The target is an NYN domain-containing protein from Cyanobacteriota, and the sequence here may be just one domain of it. The site is a patch formed by two helical stretches and the loops that follow them, with a mix of hydrophobic, polar and charged side chains. The binder is a nanobody (VHH) of 126 residues.

Target sequence: MFPKVSVAIYLDWQNVRLNQNQANKLFNLASREGILGIKKAYAYWRKEDLSRQGCLYKNGFDCLDIPLLEKNSADHKLMADIRWQIVNDPSLKTVILVSGDGDFVQLVSEMKLRGIKVIVVAQSNVSQKLRKLADEFYPVHDLCKQVT

Starting nanobody: QVQLVESGGGSVQAGGSLRLSCAASGNTSSIVIGGWFRQAPGKEREGVAALFTESGSTYYADSVKGRFTVSLDNAKNTVYLQMNSLKPEDTALYYCAAKVRERIPGSSSITYNWYWGQGTQVTVSA

The predicted pose of the binder on its target:
């Protein structure tokens, strides 16, 4: 029997920027984990190139515009959204966090304590604590090197 | 296994207060999330308030922030929902829920399951 599994993607655009090819590979990874129900991307979208935001919209991301005047506000909004989703969505099983920022170490620990599988996708400069804490880690340039 | 029993529902006029209780029994030390959901007629069930048992951190739906308070009495294994400044829009069936960390029988593997109470009706009249 195949249980219904909810997967969510949280993209810290300020830390990890994806091209279209990488976004497609990210969705393939998410689909292998289960039913993808949430895709959110956090950035100062008012400062971003409209074509980059459009690409994410084409892929079904909710692009969450963060106020420009608050330091680290993208990280804070992302973390708050995840914490709410964990308690508000009993079907949530897996979170894919697209960021290498060490500020997320405590959040990942919290997710794992509450029975959420955490996959981290980031560049080579990823926080080593974050990489070690994640259940799985994928370099952003190597998302689809799975044999199957 | 965990059993949840709600109490404290009822009818109240707008602006009034009610306190819901959810008594947990069984393997309560394994509860990682305790909280409240509600469902009004014709609407989807929604999260209202919750807490992480390890840290005590609390989380609220935007519609109830500042009016509702969730709390835990560890000695009684009871989660409370204090509802103040009640509005007709708060009328719903309120469910206690808990996410529980459990060992799979005959295995060293761990799983996480949600348990639900039967629900208690809250009715707020204008």
């Amino acid at each position: 029997m195949f249980p219904k599994v909810s997967v969510a993607i949280y993209l810290d655009w300020q830390n990890v920027r994806l091209n279209q090819n990488q976004a497609n590979k990210l969705f393939n990874l998410a689909s292998r984990e289960g039913i993808l129900g949430i895709k959110k991307a956090y950035a100062y979208w008012r400062k971003e190139d409209l074509s980059r935001q459009g690409c994410l919209y084409k892929n079904g991301f909710d692009c969450l515009d963060i106020p420009l005047l608050e330091k680290n506000s993208a990280d804070h909004k992302l973390m708050a959204d995840i914490r709410w989703q964990i308690v508000n969505d009993p079907s949530l099983k897996t979170v894919i966090l697209v960021s290498g920022d060490g500020d997320f170490v405590q959040l990942v620990s919290e997710m794992k304590l509450r029975g959420i599988k955490v996959i981290v996708v980031a560049q080579s400069n990823v926080s080593q604590k974050l990489r070690k804490l994640a259940d799985e880690f994928y370099p952003v340039h190597d998302l689809c090197k799975q044999v199957t | 296994q965990v059993q949840l029993v709600e109490s404290g529902g009822g009818s109240v006029q707008a602006g009034g207060s009610l306190r819901l209780s959810c008594a947990a029994s069984g393997n309560t030390s394994s509860i990682v999330i305790g909280g409240w959901f509600r469902q009004a007629p014709g609407k989807e069930r929604e999260g209202v308030a919750a807490l992480f048992t390890e840290s005590g951190s609390t989380y609220y739906a935007d519609s109830v922030k500042g009016r509702f308070t969730v709390s835990l009495d560890n000695a009684k294994n009871t989660v409370y929902l204090q509802m103040n400044s009640l509005k007709p829009e708060d009328t719903a069936l309120y469910y206690c829920a808990a996410k529980v960390r459990e060992r799979i029988p005959g295995s060293s593997s761990i799983t996480y399951n949600w348990y639900w109470g039967q629900g208690t009706q809250v009715t707020v009249s204008a």

Residues are numbered sequentially along each chain, not by an antibody scheme. In the starting model, the nanobody's CDR2 and nearby framework cover the target's R83, W84, V87 and N88. CDR3 and other framework residues meet the target's P90, and all three CDRs approach the target's R114.

Each mutant is made from the running best, initially the starting design, and compared with it. All structures and outcomes are computed: a structure prediction model's score for the interface decides each comparison, and nothing is measured in an assay.

## Mutant 1: position 33

The mutation is I to M at position 33, in CDR1, and predicted affinity is much lower. The binder's I33 packs against the target's V87 and R114, touching both helical stretches. With methionine there is no reliable model of the complex, so we have no new contacts to inspect. Both side chains are hydrophobic, which suggests that shape matters: isoleucine is compact and branched near the backbone, while methionine is longer and more flexible.

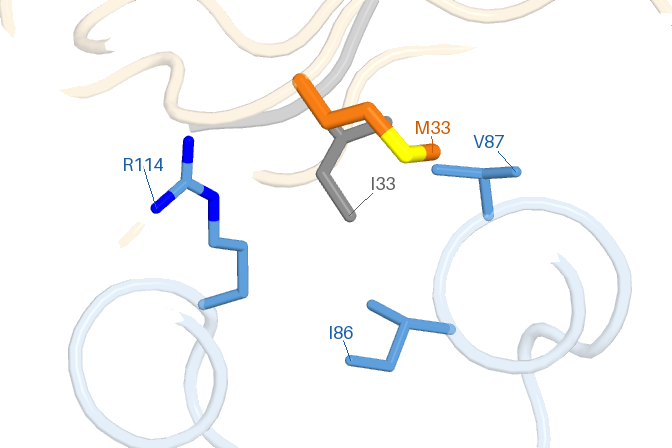
I to M at position 33, overlaid on the earlier design's pose near the target's I86, V87 and R114, with the old side chain gray, the new one orange and target residues blue. The close-ups each come from a single predicted structure, whose polar contacts are dashed; the text counts only contacts that most of the models share.

## Mutant 2: position 32

Next door in CDR1, V to A at position 32 is computed to be strongly unfavorable. The binder's V32 only grazes the target's L113 and R114, yet the alanine mutant cannot be placed on the target with confidence. So little contact hardly explains so large a loss. The branched valine may help hold CDR1 in shape, including the neighboring I33.

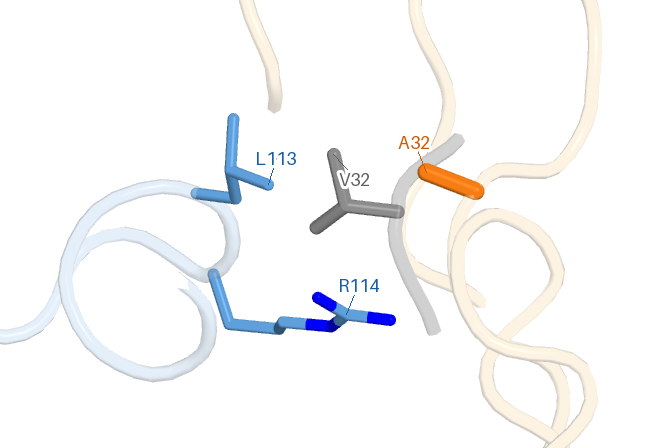
V to A at position 32, overlaid on the earlier design's pose beside the target's L113 and R114.

## Mutant 3: position 32

With V to W at position 32, the predicted effect is strongly negative. Tryptophan puts a large, rigid ring system where valine lightly brushes the target's L113 and R114, and no dependable binding arrangement emerges. Crowding is a plausible cause. Since both a smaller and a much larger side chain fare badly, the position seems to need something close to valine in size.

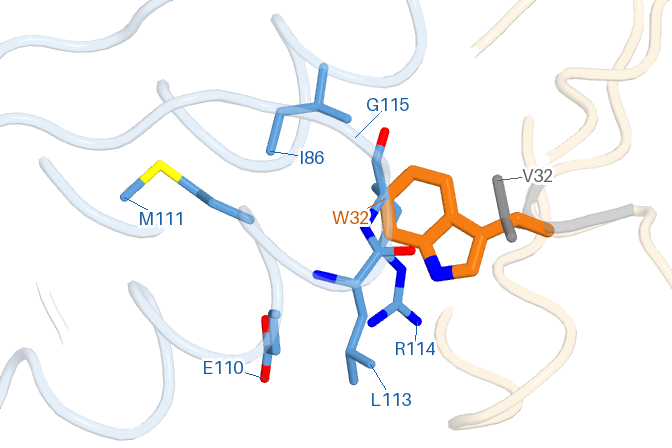
V to W at position 32, superimposed on the earlier design's pose among target residues including E110, L113, R114 and G115.

## Mutant 4: position 52

In CDR2, F to A at position 52 gives a mutant far inferior by the score. The binder's F52 lies against the target's I86, V87 and R114. An aromatic ring suits that setting, since it can cover hydrophobic side chains and also rest along an arginine. Alanine removes the ring, and the model no longer settles on a pose. The likely reading is that F52 supplies a central piece of the packing.

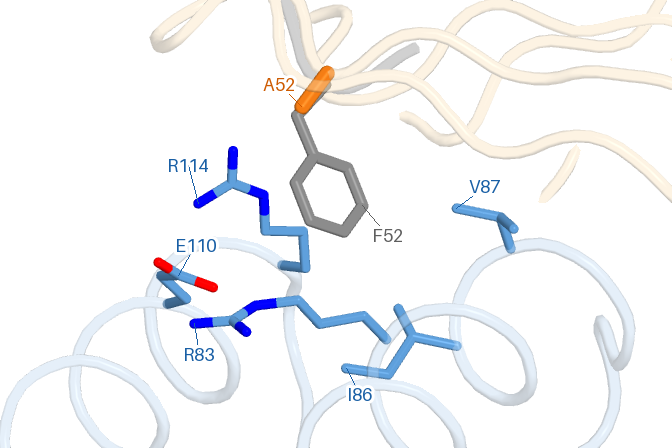
F to A at position 52, overlaid on the earlier design's pose with the target's R83, I86, V87, E110 and R114.

## Mutant 5: position 99

Predicted affinity falls sharply with K to E at position 99, in CDR3. The binder's K99 donates a hydrogen bond to the backbone of the target's R114. Glutamate cannot do that, and instead forms a salt bridge with the arginine's side chain.

The rest of the interface shifts too. The binder's Y112 gains contact with the target's L113, and the binder's W114 with the target's V87. However, the binder's F37 loses the target's P90, and its F52 comes away from the target's I86 and R114. The new charge pair apparently does not make up for the lost backbone bond and the disturbed aromatic packing.

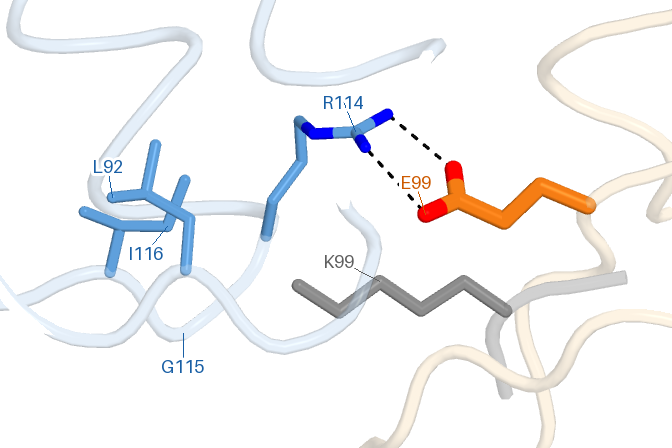
K to E at position 99, with the target's L92, R114, G115 and I116.

## Mutant 6: position 112

Further along CDR3, Y to F at position 112 is computed to be favorable. The binder's tyrosine packs against the target's R114 and G115. Phenylalanine keeps both contacts and adds the target's L113. The tyrosine hydroxyl has no evident hydrogen-bond partner on the target, so removing it probably costs little and may let the ring settle closer to the leucine. This mutant becomes the running best, and F112 is carried forward.

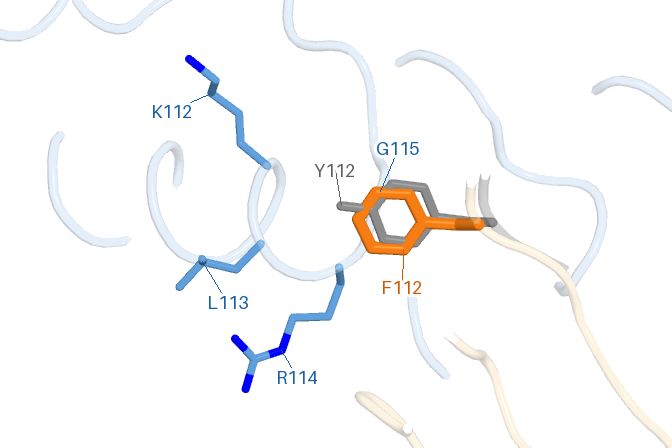
Y to F at position 112, against the target's K112, L113, R114 and G115.

## Mutant 7: position 55

For S to K at position 55, in CDR2, predicted affinity is far lower. The binder's S55 makes only marginal contact with the target's R114, and the lysine mutant has no trustworthy pose. Lysine brings a long, positive side chain close to that arginine and to its salt-bridge partner, the binder's E54. Repulsion, competition for the glutamate or simple crowding could each be responsible.

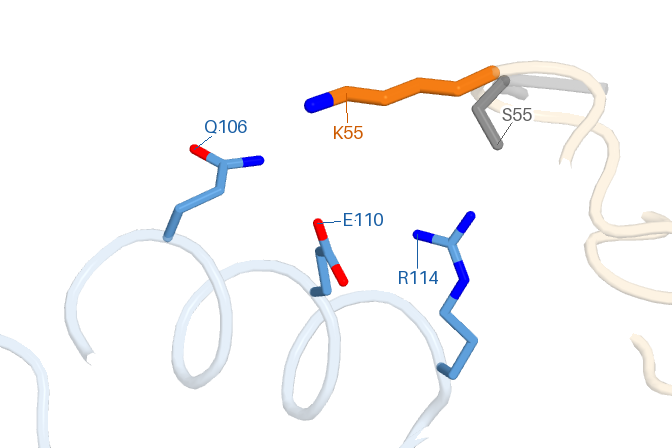
S to K at position 55, overlaid on the earlier design's pose near the target's Q106, E110 and R114.

## Mutant 8: position 112

The predicted effect of F to L at position 112 is large and negative. The binder's phenylalanine spreads across the target's L113, R114 and G115, whereas with leucine the placement of the nanobody becomes uncertain. Leucine is still hydrophobic, so that property alone seems insufficient here. Its forked end may fit this turn of the target's chain less well than a flat ring does.

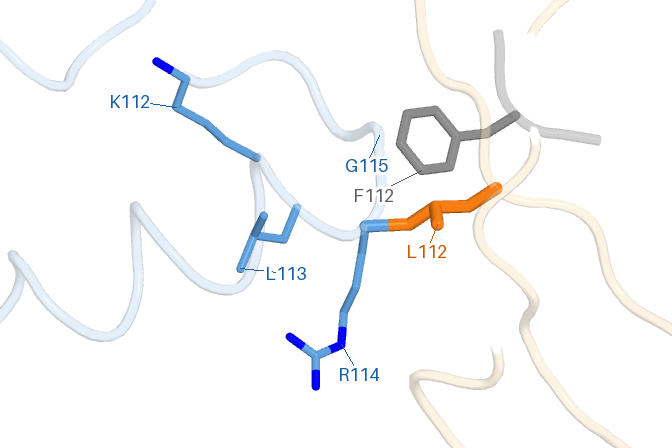
F to L at position 112, near the target's K112, L113, R114 and G115.

## Mutant 9: position 99

K to D at position 99 is computed to be highly unfavorable. Like glutamate, aspartate cannot replace the hydrogen bond from the binder's lysine to the backbone of the target's R114, and this time no convincing complex is modelled. The two acidic mutants together suggest that this position is better used to meet the arginine's backbone carbonyl than to pair with its charge.

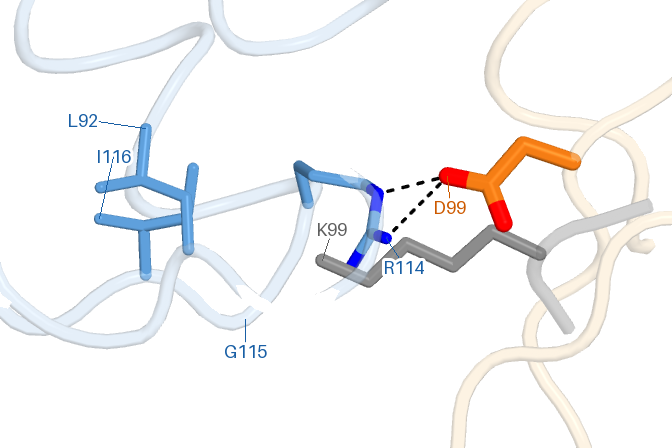
K to D at position 99, near the target's L92, R114, G115 and I116.

## Mutant 10: position 33

Back in CDR1, I to E at position 33 leaves the design far inferior by the score. The isoleucine's packing on the target's V87 and R114 gives way to an unresolved pose. A glutamate could in principle pair with the arginine, but it would also put a charge against the valine. Like methionine, it lacks isoleucine's branch near the backbone, so both results fit a need for a compact hydrophobic shape.

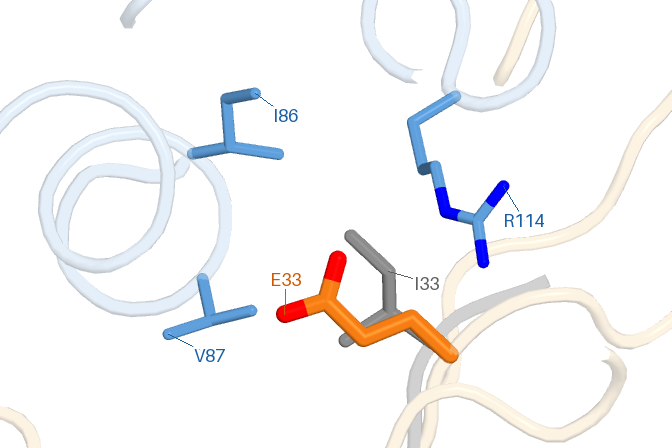
E in place of I at position 33, superimposed on the earlier design's pose with the target's I86, V87 and R114.

## Mutant 11: position 54

With E to D at position 54, in CDR2, predicted affinity is higher. Both acids form a salt bridge with the target's R114, but aspartate does so with a side chain one carbon shorter. The binder's F52 also gains a contact with the target's E110. The shorter link may draw CDR2 a little closer, and it has less flexibility to give up on binding. The running best now carries both D54 and F112.

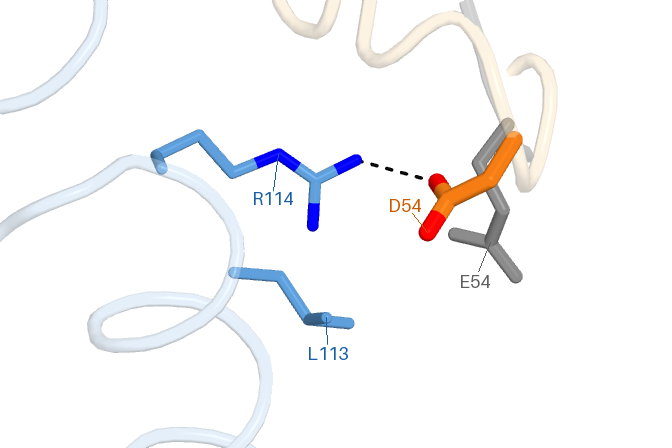
E to D at position 54, with the target's L113 and R114.

## Mutant 12: position 108

S to D at position 108, in CDR3, has an essentially neutral predicted effect. Neither serine nor aspartate makes lasting contact with the target. This part of the loop probably faces solvent, where an extra charge is easily accommodated. The running best keeps S108.

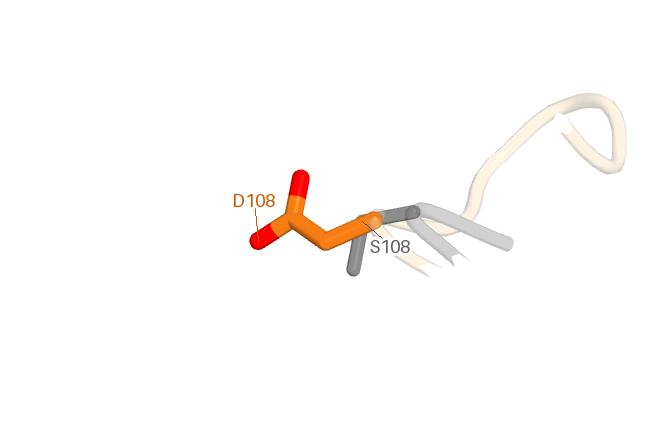
S to D at position 108, with no target residue close enough to be drawn.

## Mutant 13: position 59

The mutant with Y to M at position 59, in CDR2, is about level with the running best by the score. Methionine packs against the same target residues as tyrosine: R83, W84 and V87. Elsewhere, the binder's W114 picks up a contact with the target's V87. This helical surface seems to accept a flexible hydrophobic chain as readily as an aromatic ring. With no clear gain, Y59 stays.

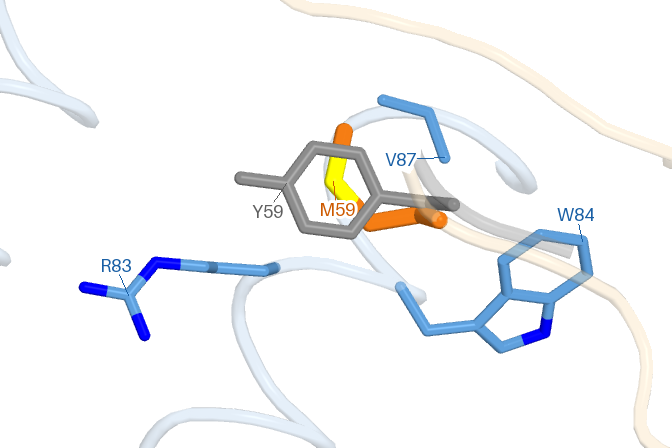
Y to M at position 59, against the target's R83, W84 and V87.

## Mutant 14: position 112

F to L at position 112, now made in the design carrying D54, gives much lower predicted affinity. This time there is a pose to examine. Leucine keeps contact with the target's R114 and G115 but loses L113, whose backbone instead takes a hydrogen bond from the binder's R101.

Packing also loosens in the other loops: the binder's V32 loses its packing on the target's R114, I33 loses the target's I86, and F52 loses the target's E110. Leucine thus fares badly in both backgrounds, and the cost here seems to come from a change in how the whole nanobody sits.

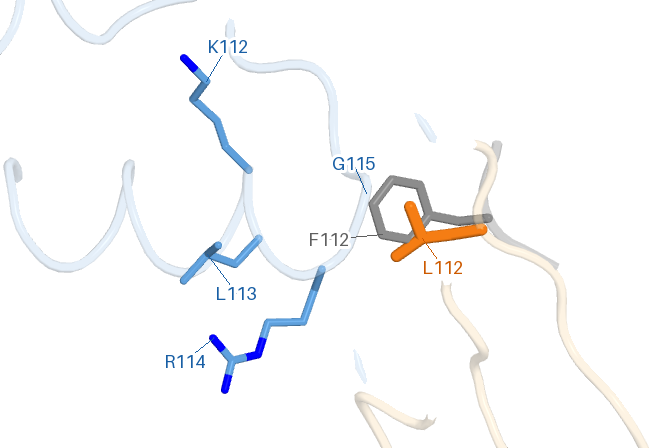
F to L at position 112 in the design carrying D54, with the target's K112, L113, R114 and G115.

## Mutant 15: position 32

Predicted affinity is about unchanged by V to T at position 32. In the running best, the binder's V32 packs on the target's R114 and hydrogen-bonds to it through its own backbone. Threonine keeps the hydrogen bond but loses the packing. It has nearly the size and branching of valine, unlike the alanine and tryptophan tried in the starting design, so shape probably matters more here than hydrophobicity. V32 is retained.

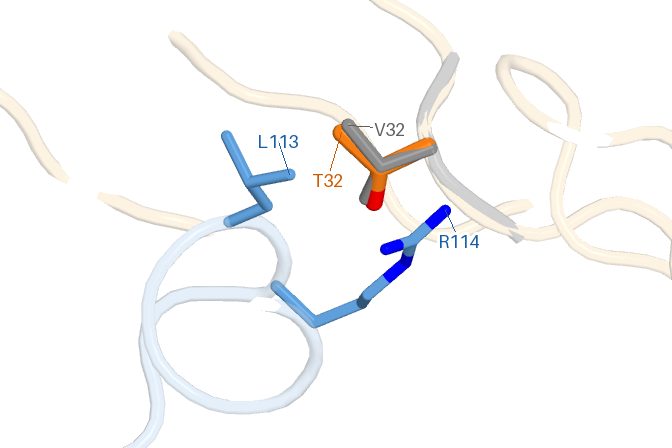
V to T at position 32, beside the target's L113 and R114.

## Mutant 16: position 112

F to T at position 112 is computed to be roughly neutral. Threonine gives up the ring's contact with the target's L113, but still packs on R114 and G115 and adds a hydrogen bond to the backbone of R114. The binder's R101 now packs against the target's L113 and hydrogen-bonds to its backbone.

An aromatic ring is therefore not essential. R101 makes that same hydrogen bond in the leucine mutant, so the bond alone cannot explain why threonine is tolerated. More likely, threonine's own hydrogen bond and the added R101 packing help replace the ring. The running best keeps F112.

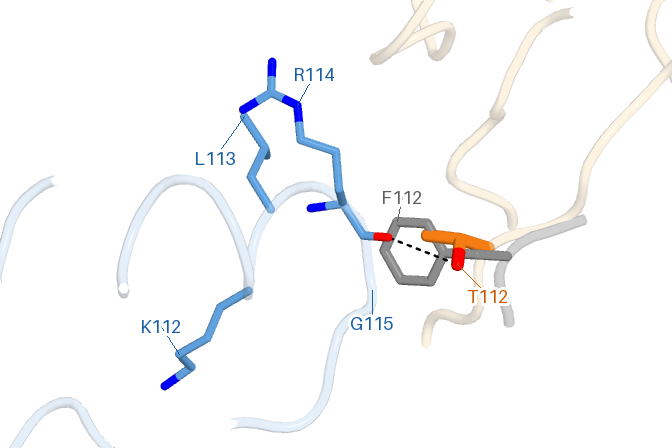
F to T at position 112, with the target's K112, L113, R114 and G115.

## What the target wants

The best design overall is mutant 11, which carries Y to F at position 112 and E to D at position 54. Its modelled interface is confident, and its predicted affinity is much higher than that of the starting nanobody.

Final nanobody: QVQLVESGGGSVQAGGSLRLSCAASGNTSSIVIGGWFRQAPGKEREGVAALFTDSGSTYYADSVKGRFTVSLDNAKNTVYLQMNSLKPEDTALYYCAAKVRERIPGSSSITFNWYWGQGTQVTVSA

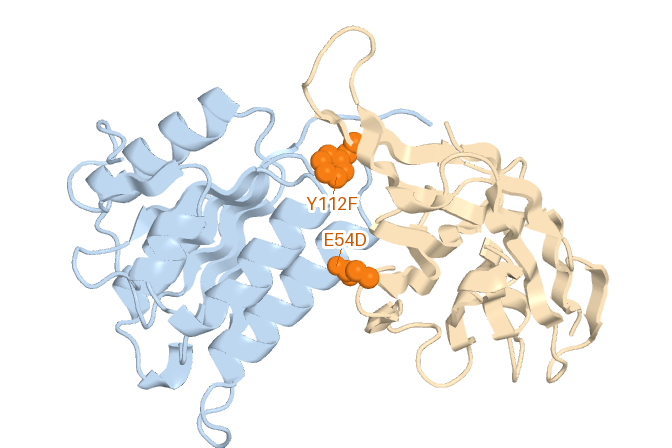
The whole final complex, with the target pale blue, the binder pale orange and the side chains that differ from the start as orange spheres.

The predictions favor a binder that surrounds the target's R114, giving its charge, backbone and flanks each a suitable partner. On the binder, that means an acid at position 54, with aspartate preferred to glutamate, and lysine at 99 to meet the backbone. It also means isoleucine at 33 and phenylalanine at 52, which pack on the arginine and on the target's I86 and V87. Position 32 suits a small branched residue, valine or threonine. Position 112 suits phenylalanine over tyrosine, with hydrogen-bonding threonine a comparable alternative.

Away from the arginine, tyrosine or methionine at binder position 59 covers the target's R83, W84 and V87, and position 108 accepts serine or aspartate. The binder's F37, W114 and W116 pack around the target's P90, while its G47, A50 and A61 meet the target's N88, V87 and W84, respectively. These six positions are never mutated, so their preferences remain unknown.

The predictions argue against acids at 99, lysine at 55, leucine at 112, alanine at 52, methionine or glutamate at 33, and large changes of size at 32. Around this arginine, they favor small refinements that preserve the existing packing over attempts to add another charge pair.